Researcher: Which surface of the target does this antibody Fv cover?

Modeller: It covers two helices and an adjoining loop of the sulfurtransferase TusA from Alphaproteobacteria, a largely hydrophobic patch with several charged residues. Every structure and outcome here is a computed prediction, with no binding measurement behind it.

Researcher: The target sequence is: MQGKQDAVNGVARVTENTLDLMGLKCPLPVLKTKKALSRLNAGAELTVQTTDPMAEIDIPHFCQEQGHTLVNKEKTETGHSFVIRKG

The starting design is: VH: QVQLVQSGAEVKKPGSSVKVSCKASGGTLSNVIISWVRQAPGQGLEYLGYIVPSYGITNYNEKFKGRVTITADKSTSTAYMELSSLRSEDTAVYYCARSNLRYYLTDDDEEVWGQGTMVTVSS VL: DVVMTQSPLSLPVTLGQPASISCRSSQSLDEEFLHLFLNWFQQRPGQSPRRLIYKASNRDSGVPDRFSGSGSGTDFTLKISRVEAEDVGVYYCMQSMHLPPTFGQGTKLEIK

Predicted structure:
């Protein structure tokens, strides 16, 4: 029933769809996230890593406005990690 | 209609500080960026930094190496720019400007500038 | 810092004639987004700057339609279809994508 994200090896992150935006400041994190998602099919997941405090505000807002699902948001040592499912 | 009214002209000695105010009337500081720009006599425009008052987020031009501090008081709809360790090269008109947060995602932005504050640094 | 280079720096124009000002960015990274953050300002003598154009081509409120902006990548242009006496002043381009935001040197428009 479950495990579509776990398809091959149980609970696996979608690591080939990881976008490292650490060090970048508003507006670049949201713009680069938008571009990366435009290259993915609906239902695919993108992991986005940021350090800019504005990204914590901008990325959830972008997901809501553009119809993507914010699957996860985790605080990291230097910022945040987001998991976004393309809608 | 939003207007930005800045504090009056100041004459300062080298090594001192100046704090310029920028009061928004006819609107709030919610979901806006307040930017500070200066213009030395006969020269072009130079960006100092900004604040996003809703979130207290600031960014400063590294050229000023921590001499600039930008703050906002939402209860009075007023932003402030403080420049410390003044030098004669800091003689300029200082402007504040207000624009919508995330204007790059919309087609209906509006930007408003203050009247400017002349700061003269001389011994 | 991203350098914004304007040309020309001095622009004498006959009333009623067109004017054109170019602006080029030194930054080559992420240039596909630069147009979203490319602004044009007018500063009349003795006045505060006034934004004319944002997002490379969007006119700000109250800006006459004789002003138009265009461009992409690193190259942008401001055009005035028919210059009027009130257009005298200094024109600046500005990018706000890369920190710090930076202005061009300015173009002084004069009636000859």
């Amino acid at each position: 029933m479950q495990g579509k994200q776990d398809a091959v090896n149980g609970v696996a992150r979608v690591t080939e769809n990881t976008l490292d935006l650490m060090g970048l400041k508003c507006p670049l994190p949201v713009l680069k996230t938008k571009k990366a998602l435009s290259r993915l099919n609906a239902g695919a997941e993108l992991t986005v890593q940021t350090t800019d405090p504005m990204a914590e505000i901008d990325i959830p807002h972008f997901c809501q406005e553009q119809g993507h699902t914010l699957v996860n948001k985790e605080k990291t040592e230097t910022g945040h990690s987001f998991v976004i499912r393309k809608g | 209609q939003v207007q930005l009214v800045q504090s009056g002209a100041e004459v300062k000695k080298p090594g001192s500080s100046v704090k310029v105010s920028c009061k928004a009337s006819g609107g709030t500081l919610s979901n806006v960026i307040i930017s500070w720009v200066r213009q030395a006599p006969g020269q072009g425009l130079e960006y100092l930094g900004y604040i996003v008052p809703s979130y207290g987020i600031t960014n400063y031009n590294e050229k000023f190496k921590g001499r600039v501090t930008i703050t906002a008081d939402k209860s009075t709809s007023t932003a402030y720019m403080e420049l410390s360790s003044l030098r004669s090269e800091d003689t300029a008109v200082y402007y504040c400007a207000r624009s919508n947060l995330r204007y790059y995602l919309t087609d209906d932005d509006e930007e408003v500038w203050g009247q400017g504050t002349m700061v003269t640094v001389s011994s | 810092d991203v350098v914004m280079t304007q040309s020309p720096l001095s622009l004498p124009v006959t009333l009623g004639q067109p004017a054109s000002i170019s602006c080029r960015s030194s930054q080559s990274l992420d240039e596909e987004f630069l147009h979203l953050f490319l602004n044009w300002f007018q500063q009349r003598p003795g006045q505060s700057p006034r934004r004319l154009i944002y997002k490379a081509s969007n006119r700000d409120s109250g800006v006459p339609d004789r002003f138009s902006g265009s461009g992409s990548g690193t190259d942008f242009t401001l055009k005035i279809s028919r210059v009027e006496a009130e257009d005298v002043g200094v024109y600046y381009c500005m990018q706000s994508m890369h920190l710090p935001p930076t202005f061009g040197q300015g173009t002084k428009l004069e009636i000859k």

Numbering runs sequentially along each chain, and binder residues carry a VH or VL label. What does VH R102F do?

Modeller: It is predicted to improve binding and becomes the incumbent. In CDR-H3, the arginine forms a salt bridge with target D58. Phenylalanine instead lies against target I57 and H61, while VH Y104 gains a hydrogen bond to D58. The ring plausibly covers more of the helix while leaving the aspartate a polar partner.

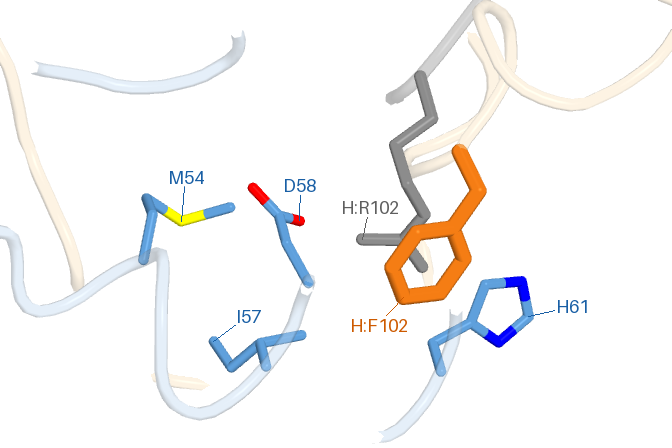
VH R102F, with the old side chain gray, the new one orange, and target M54, I57, D58 and H61 blue. In every panel, a dashed line is a polar contact in that particular model; the text follows the consensus of the predictions, so the two can differ.

Researcher: How does VL L29E+M97L fare?

Modeller: It scores far above the incumbent, and both mutations are kept. VL position 29, in CDR-L1, has no lasting target contact in either form. In CDR-L3, leucine rests on target L28, as methionine does. The less flexible leucine may fit better, but this trial cannot divide the credit.

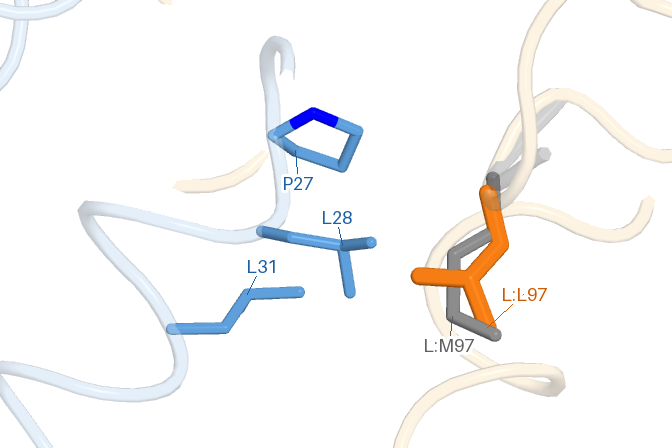
VL M97L beside target P27, L28 and L31.

Researcher: And VH L101V?

Modeller: It scores level with the incumbent and is not kept. This CDR-H3 leucine only grazes target M54 and I57, and valine grazes just M54. VH Y104 also loses contact with target P27, at no evident cost.

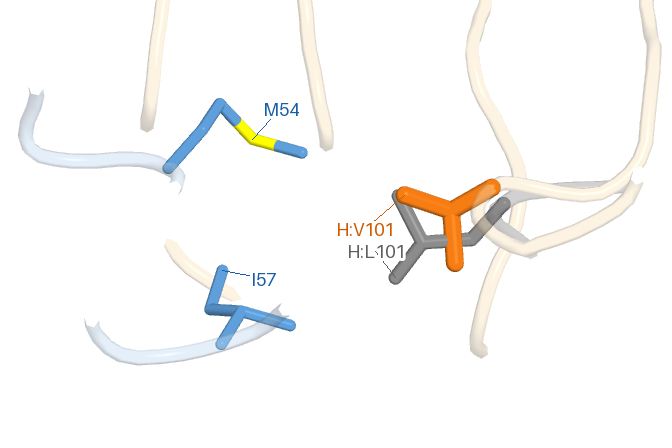
VH L101V near target M54 and I57.

Researcher: What about VH I57F + VL F33Y?

Modeller: The pair is predicted to impair binding and is dropped. VH position 57, in CDR-H2, still meets target P53, M54 and I57, and VL position 33, in CDR-L1, still meets target L31. The contacts do not explain the loss.

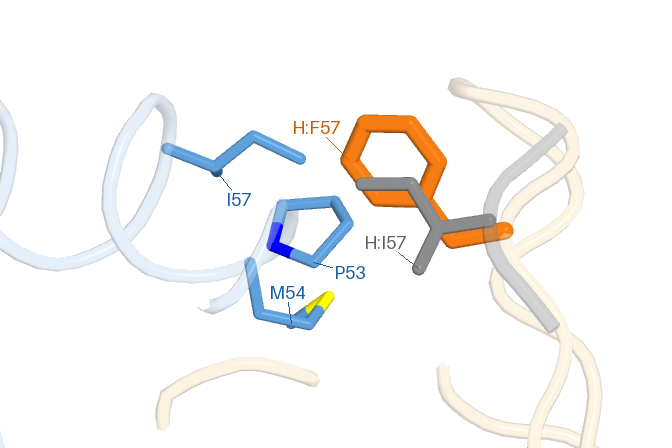
VH I57F with target P53, M54 and I57.

Researcher: What happens with VL E32Q?

Modeller: It scores below the incumbent, so glutamate stays. That CDR-L1 residue lies against target K35 and forms a salt bridge with it, whereas glutamine hardly reaches it. The two are similar in size, which suggests that the charge matters.

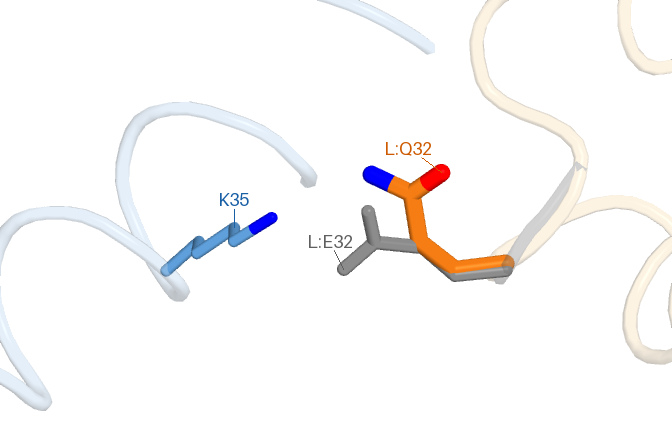
VL E32Q beside target K35.

Researcher: And VL F37R+L97K?

Modeller: This scores far below the incumbent and is discarded. VL F37, in CDR-L1, covers target P27 and L31, and VL L97 covers target L28. After mutation, arginine sits against target C26 and lysine only brushes target K25 and C26. The binder shifts, with CDR-H2 losing contacts to target M54 and rearranging around target I57. Two positive charges probably suit this lysine-flanked hydrophobic patch poorly.

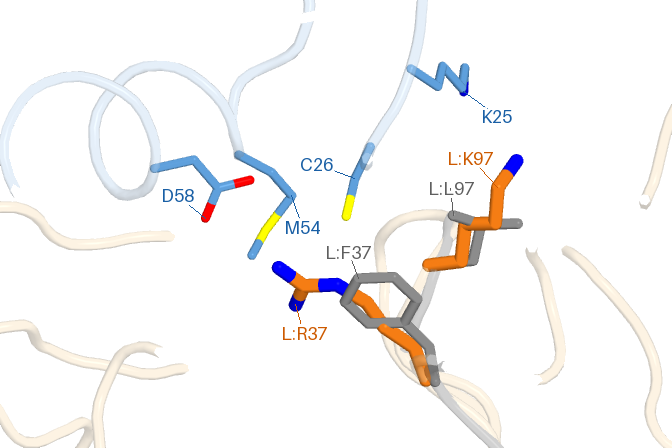
VL F37R+L97K, with the old binder overlaid on the new pose, near target K25, C26, M54 and D58.

Researcher: How does VL L97S do?

Modeller: It is predicted to impair binding greatly, and leucine stays. Serine only skims target P27 and L28, where leucine packs against L28. A small polar group apparently cannot replace that hydrophobic contact.

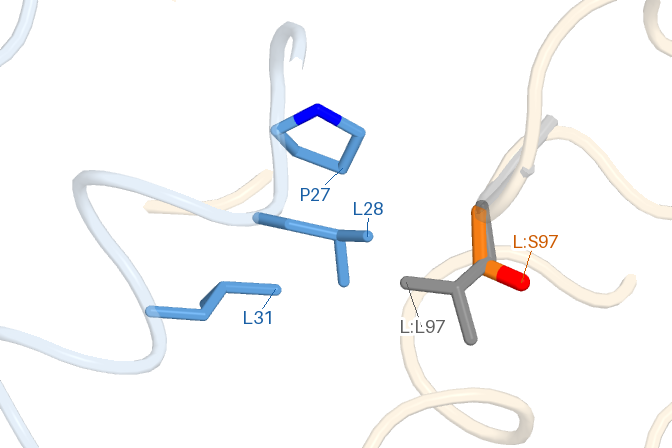
VL L97S with target P27, L28 and L31.

Researcher: What about VH I57F alone?

Modeller: It scores below the incumbent and is dropped, so the earlier pair's loss need not involve VL F33Y. Both side chains touch target P53, M54 and I57. Branched isoleucine may fit better than a broad ring, though the contacts do not show why.

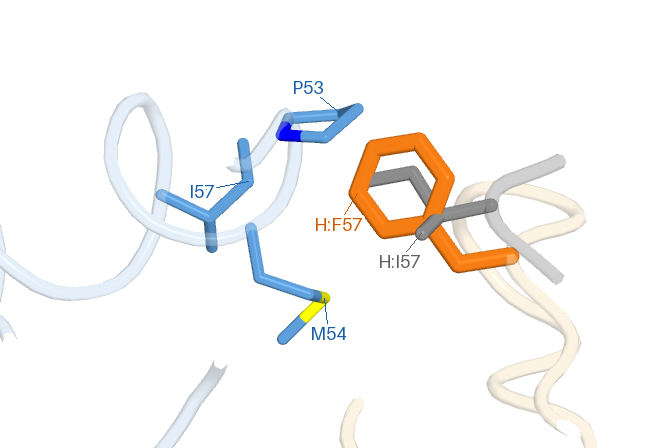
VH I57F beside target P53, M54 and I57.

Researcher: And VH Y50I+L101K?

Modeller: Predicted binding is about unchanged, so the incumbent stands. In CDR-H2, isoleucine settles on target M54, where tyrosine only grazes C26 and M54. Lysine trades leucine's light contacts for a salt bridge with target D58. Meanwhile, VH F102 exchanges target I57 for D58, and VH Y104 loses its contact with target C26 and its hydrogen bond to D58. Gains and losses may cancel.

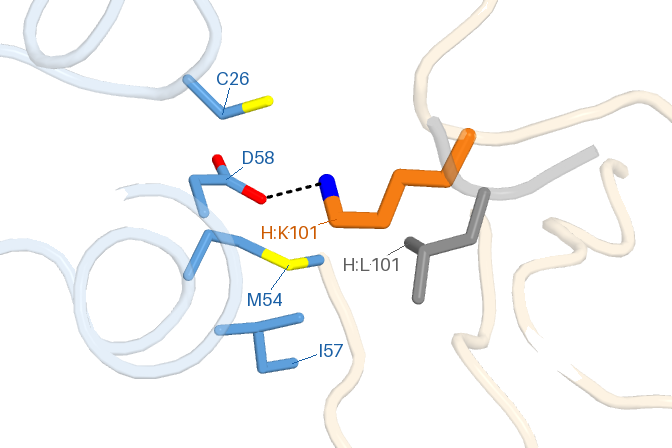
VH L101K with target C26, M54, I57 and D58.

Researcher: What does VL L97K do alone?

Modeller: It scores far below the incumbent and is rejected. Leucine's packing against target L28 gives way to glancing contacts with C26, P27 and L28. Contacts also vanish between VH Y104 and target C26, VH L105 and target F62, and VL D30 and target L28. Lysine thus causes a large drop without VL F37R and, like serine, points to a need for nonpolar packing here.

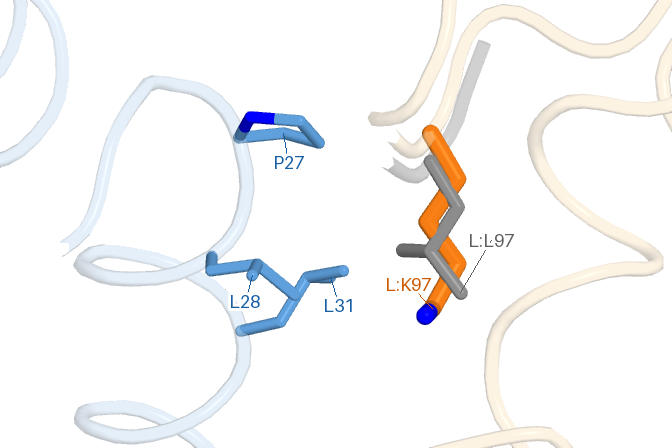
VL L97K near target P27, L28 and L31.

Researcher: And VL F37L?

Modeller: It is predicted to improve binding, giving a new incumbent. Leucine keeps the ring's contact with target P27 but gives up L31. Elsewhere, VH Y104 adds packing against target D58, VL F33 reaches target K32, and VH L105 swaps target F62 for V30. The smaller side chain may let its neighbours settle more closely.

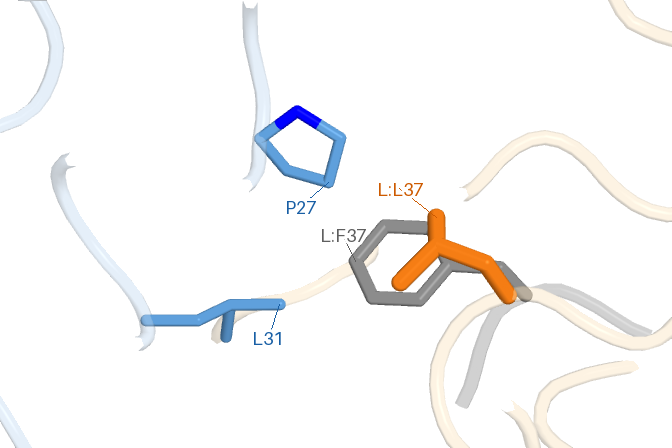
VL F37L beside target P27 and L31.

Researcher: How does VH V52W + VL S96D fare?

Modeller: It scores below the incumbent, and neither is kept. VH position 52, in CDR-H2, stays on target M54, and VL position 96, in CDR-L3, still just brushes target P27. VH L101 and Y104 gain packing against target M54 and L31 respectively, but VH F102 loses target I57, and VH Y104 loses target C26 and the hydrogen bond to D58. Either the bulk or the charge could be responsible.

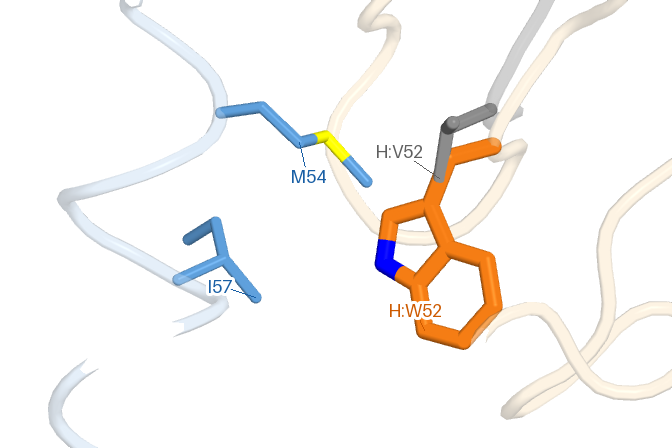
VH V52W with target M54 and I57.

Researcher: What about VH Y55M + VL L97V?

Modeller: Together they are predicted to impair binding, so the incumbent holds. Methionine in CDR-H2 keeps tyrosine's contact with target I57, and valine keeps leucine's with target L28. VL F33 gains target L28 and loses K35. Either smaller side chain may cover its partner less well, but their effects cannot be separated.

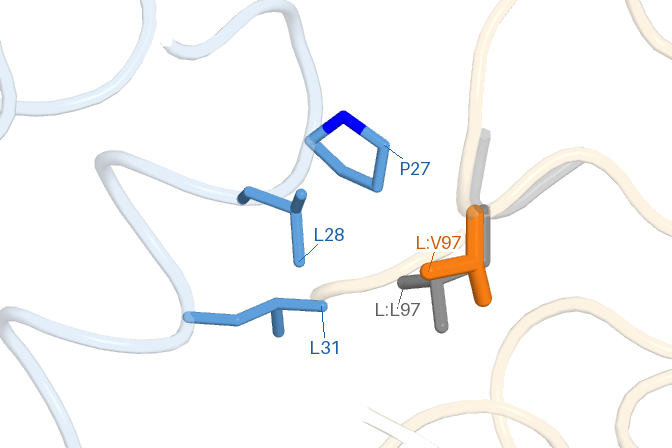
VL L97V near target P27, L28 and L31.

Researcher: And VL F33I?

Modeller: It roughly ties with the incumbent and is not adopted. Phenylalanine spans target L31, K32 and K35, while isoleucine meets only L31, and VH L105 regains target F62. The ring's contacts with the lysines seem dispensable.

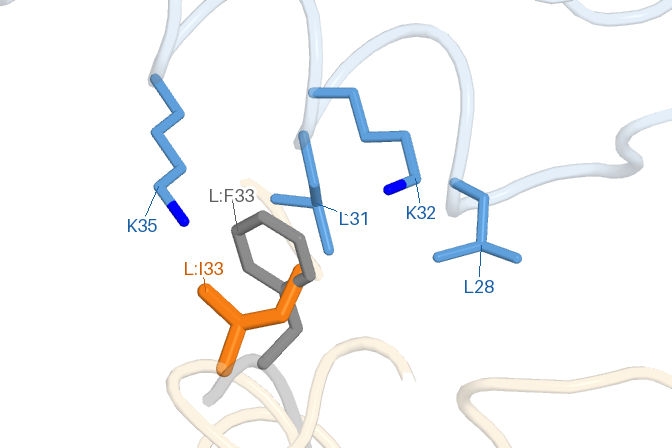
VL F33I with target L28, L31, K32 and K35.

Researcher: What happens with VL D30I?

Modeller: Predicted binding stays about the same, and aspartate remains. This CDR-L1 residue touches target L28 and forms a salt bridge with K32, which isoleucine merely grazes. That bridge appears to matter less than the one to target K35.

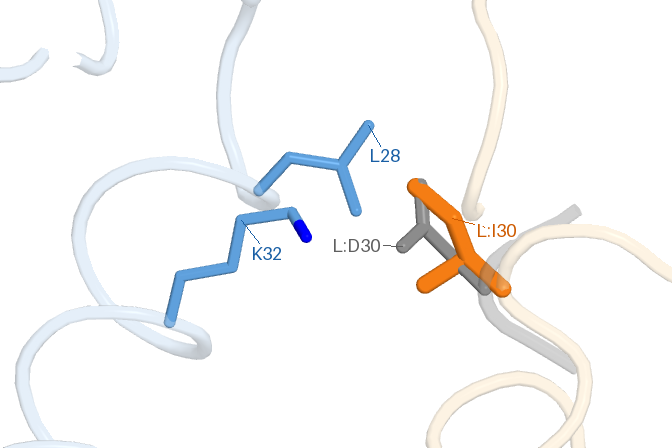
VL D30I beside target L28 and K32.

Researcher: How does VH Y104H do?

Modeller: It scores on a par with the incumbent, which is retained. Histidine loses tyrosine's contacts with target C26 and V30 but keeps P27 and D58, including the hydrogen bond, and VH L105 picks up target F62. A smaller hydrogen-bonding ring seems sufficient.

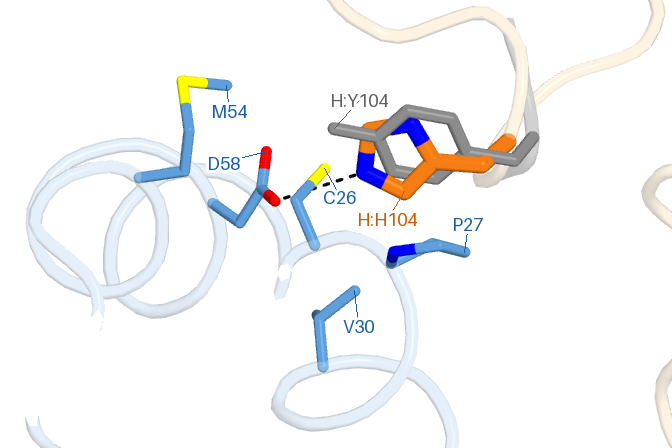
VH Y104H with target C26, P27, V30, M54 and D58.

Researcher: Which design is best overall?

Modeller: The one carrying VH R102F and VL L29E+F37L+M97L. It scores far above the start, and its interface is predicted with confidence.

Its sequence is: VH: QVQLVQSGAEVKKPGSSVKVSCKASGGTLSNVIISWVRQAPGQGLEYLGYIVPSYGITNYNEKFKGRVTITADKSTSTAYMELSSLRSEDTAVYYCARSNLFYYLTDDDEEVWGQGTMVTVSS VL: DVVMTQSPLSLPVTLGQPASISCRSSQSEDEEFLHLLLNWFQQRPGQSPRRLIYKASNRDSGVPDRFSGSGSGTDFTLKISRVEAEDVGVYYCMQSLHLPPTFGQGTKLEIK

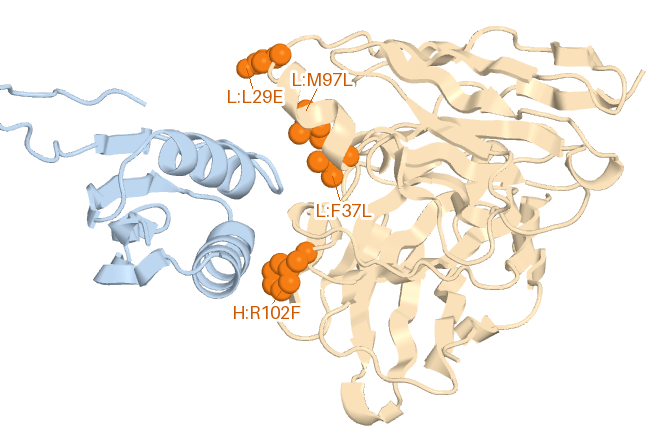
The whole final complex, with the target pale blue, the binder pale orange, and side chains that differ from the start as orange spheres.

Researcher: What does this target want from a binder?

Modeller: The predictions favor well-fitted hydrophobic side chains on two patches. On one, VL L97 covers target L28, and leucine outdoes phenylalanine at VL 37, against target P27. On the other, VH F102 covers target I57, D58 and H61, while VH V52, Y55 and I57 together cover target P53, M54 and I57. They also favor an acid at VL 32 facing target K35, and accept tyrosine or histidine at VH 104, each hydrogen-bonded to target D58. VH 101, VL 30 and VL 33 tolerate some change. They disfavor phenylalanine at VH 57, losing the charge at VL 32 and, most strongly, a small polar or positively charged side chain at VL 97.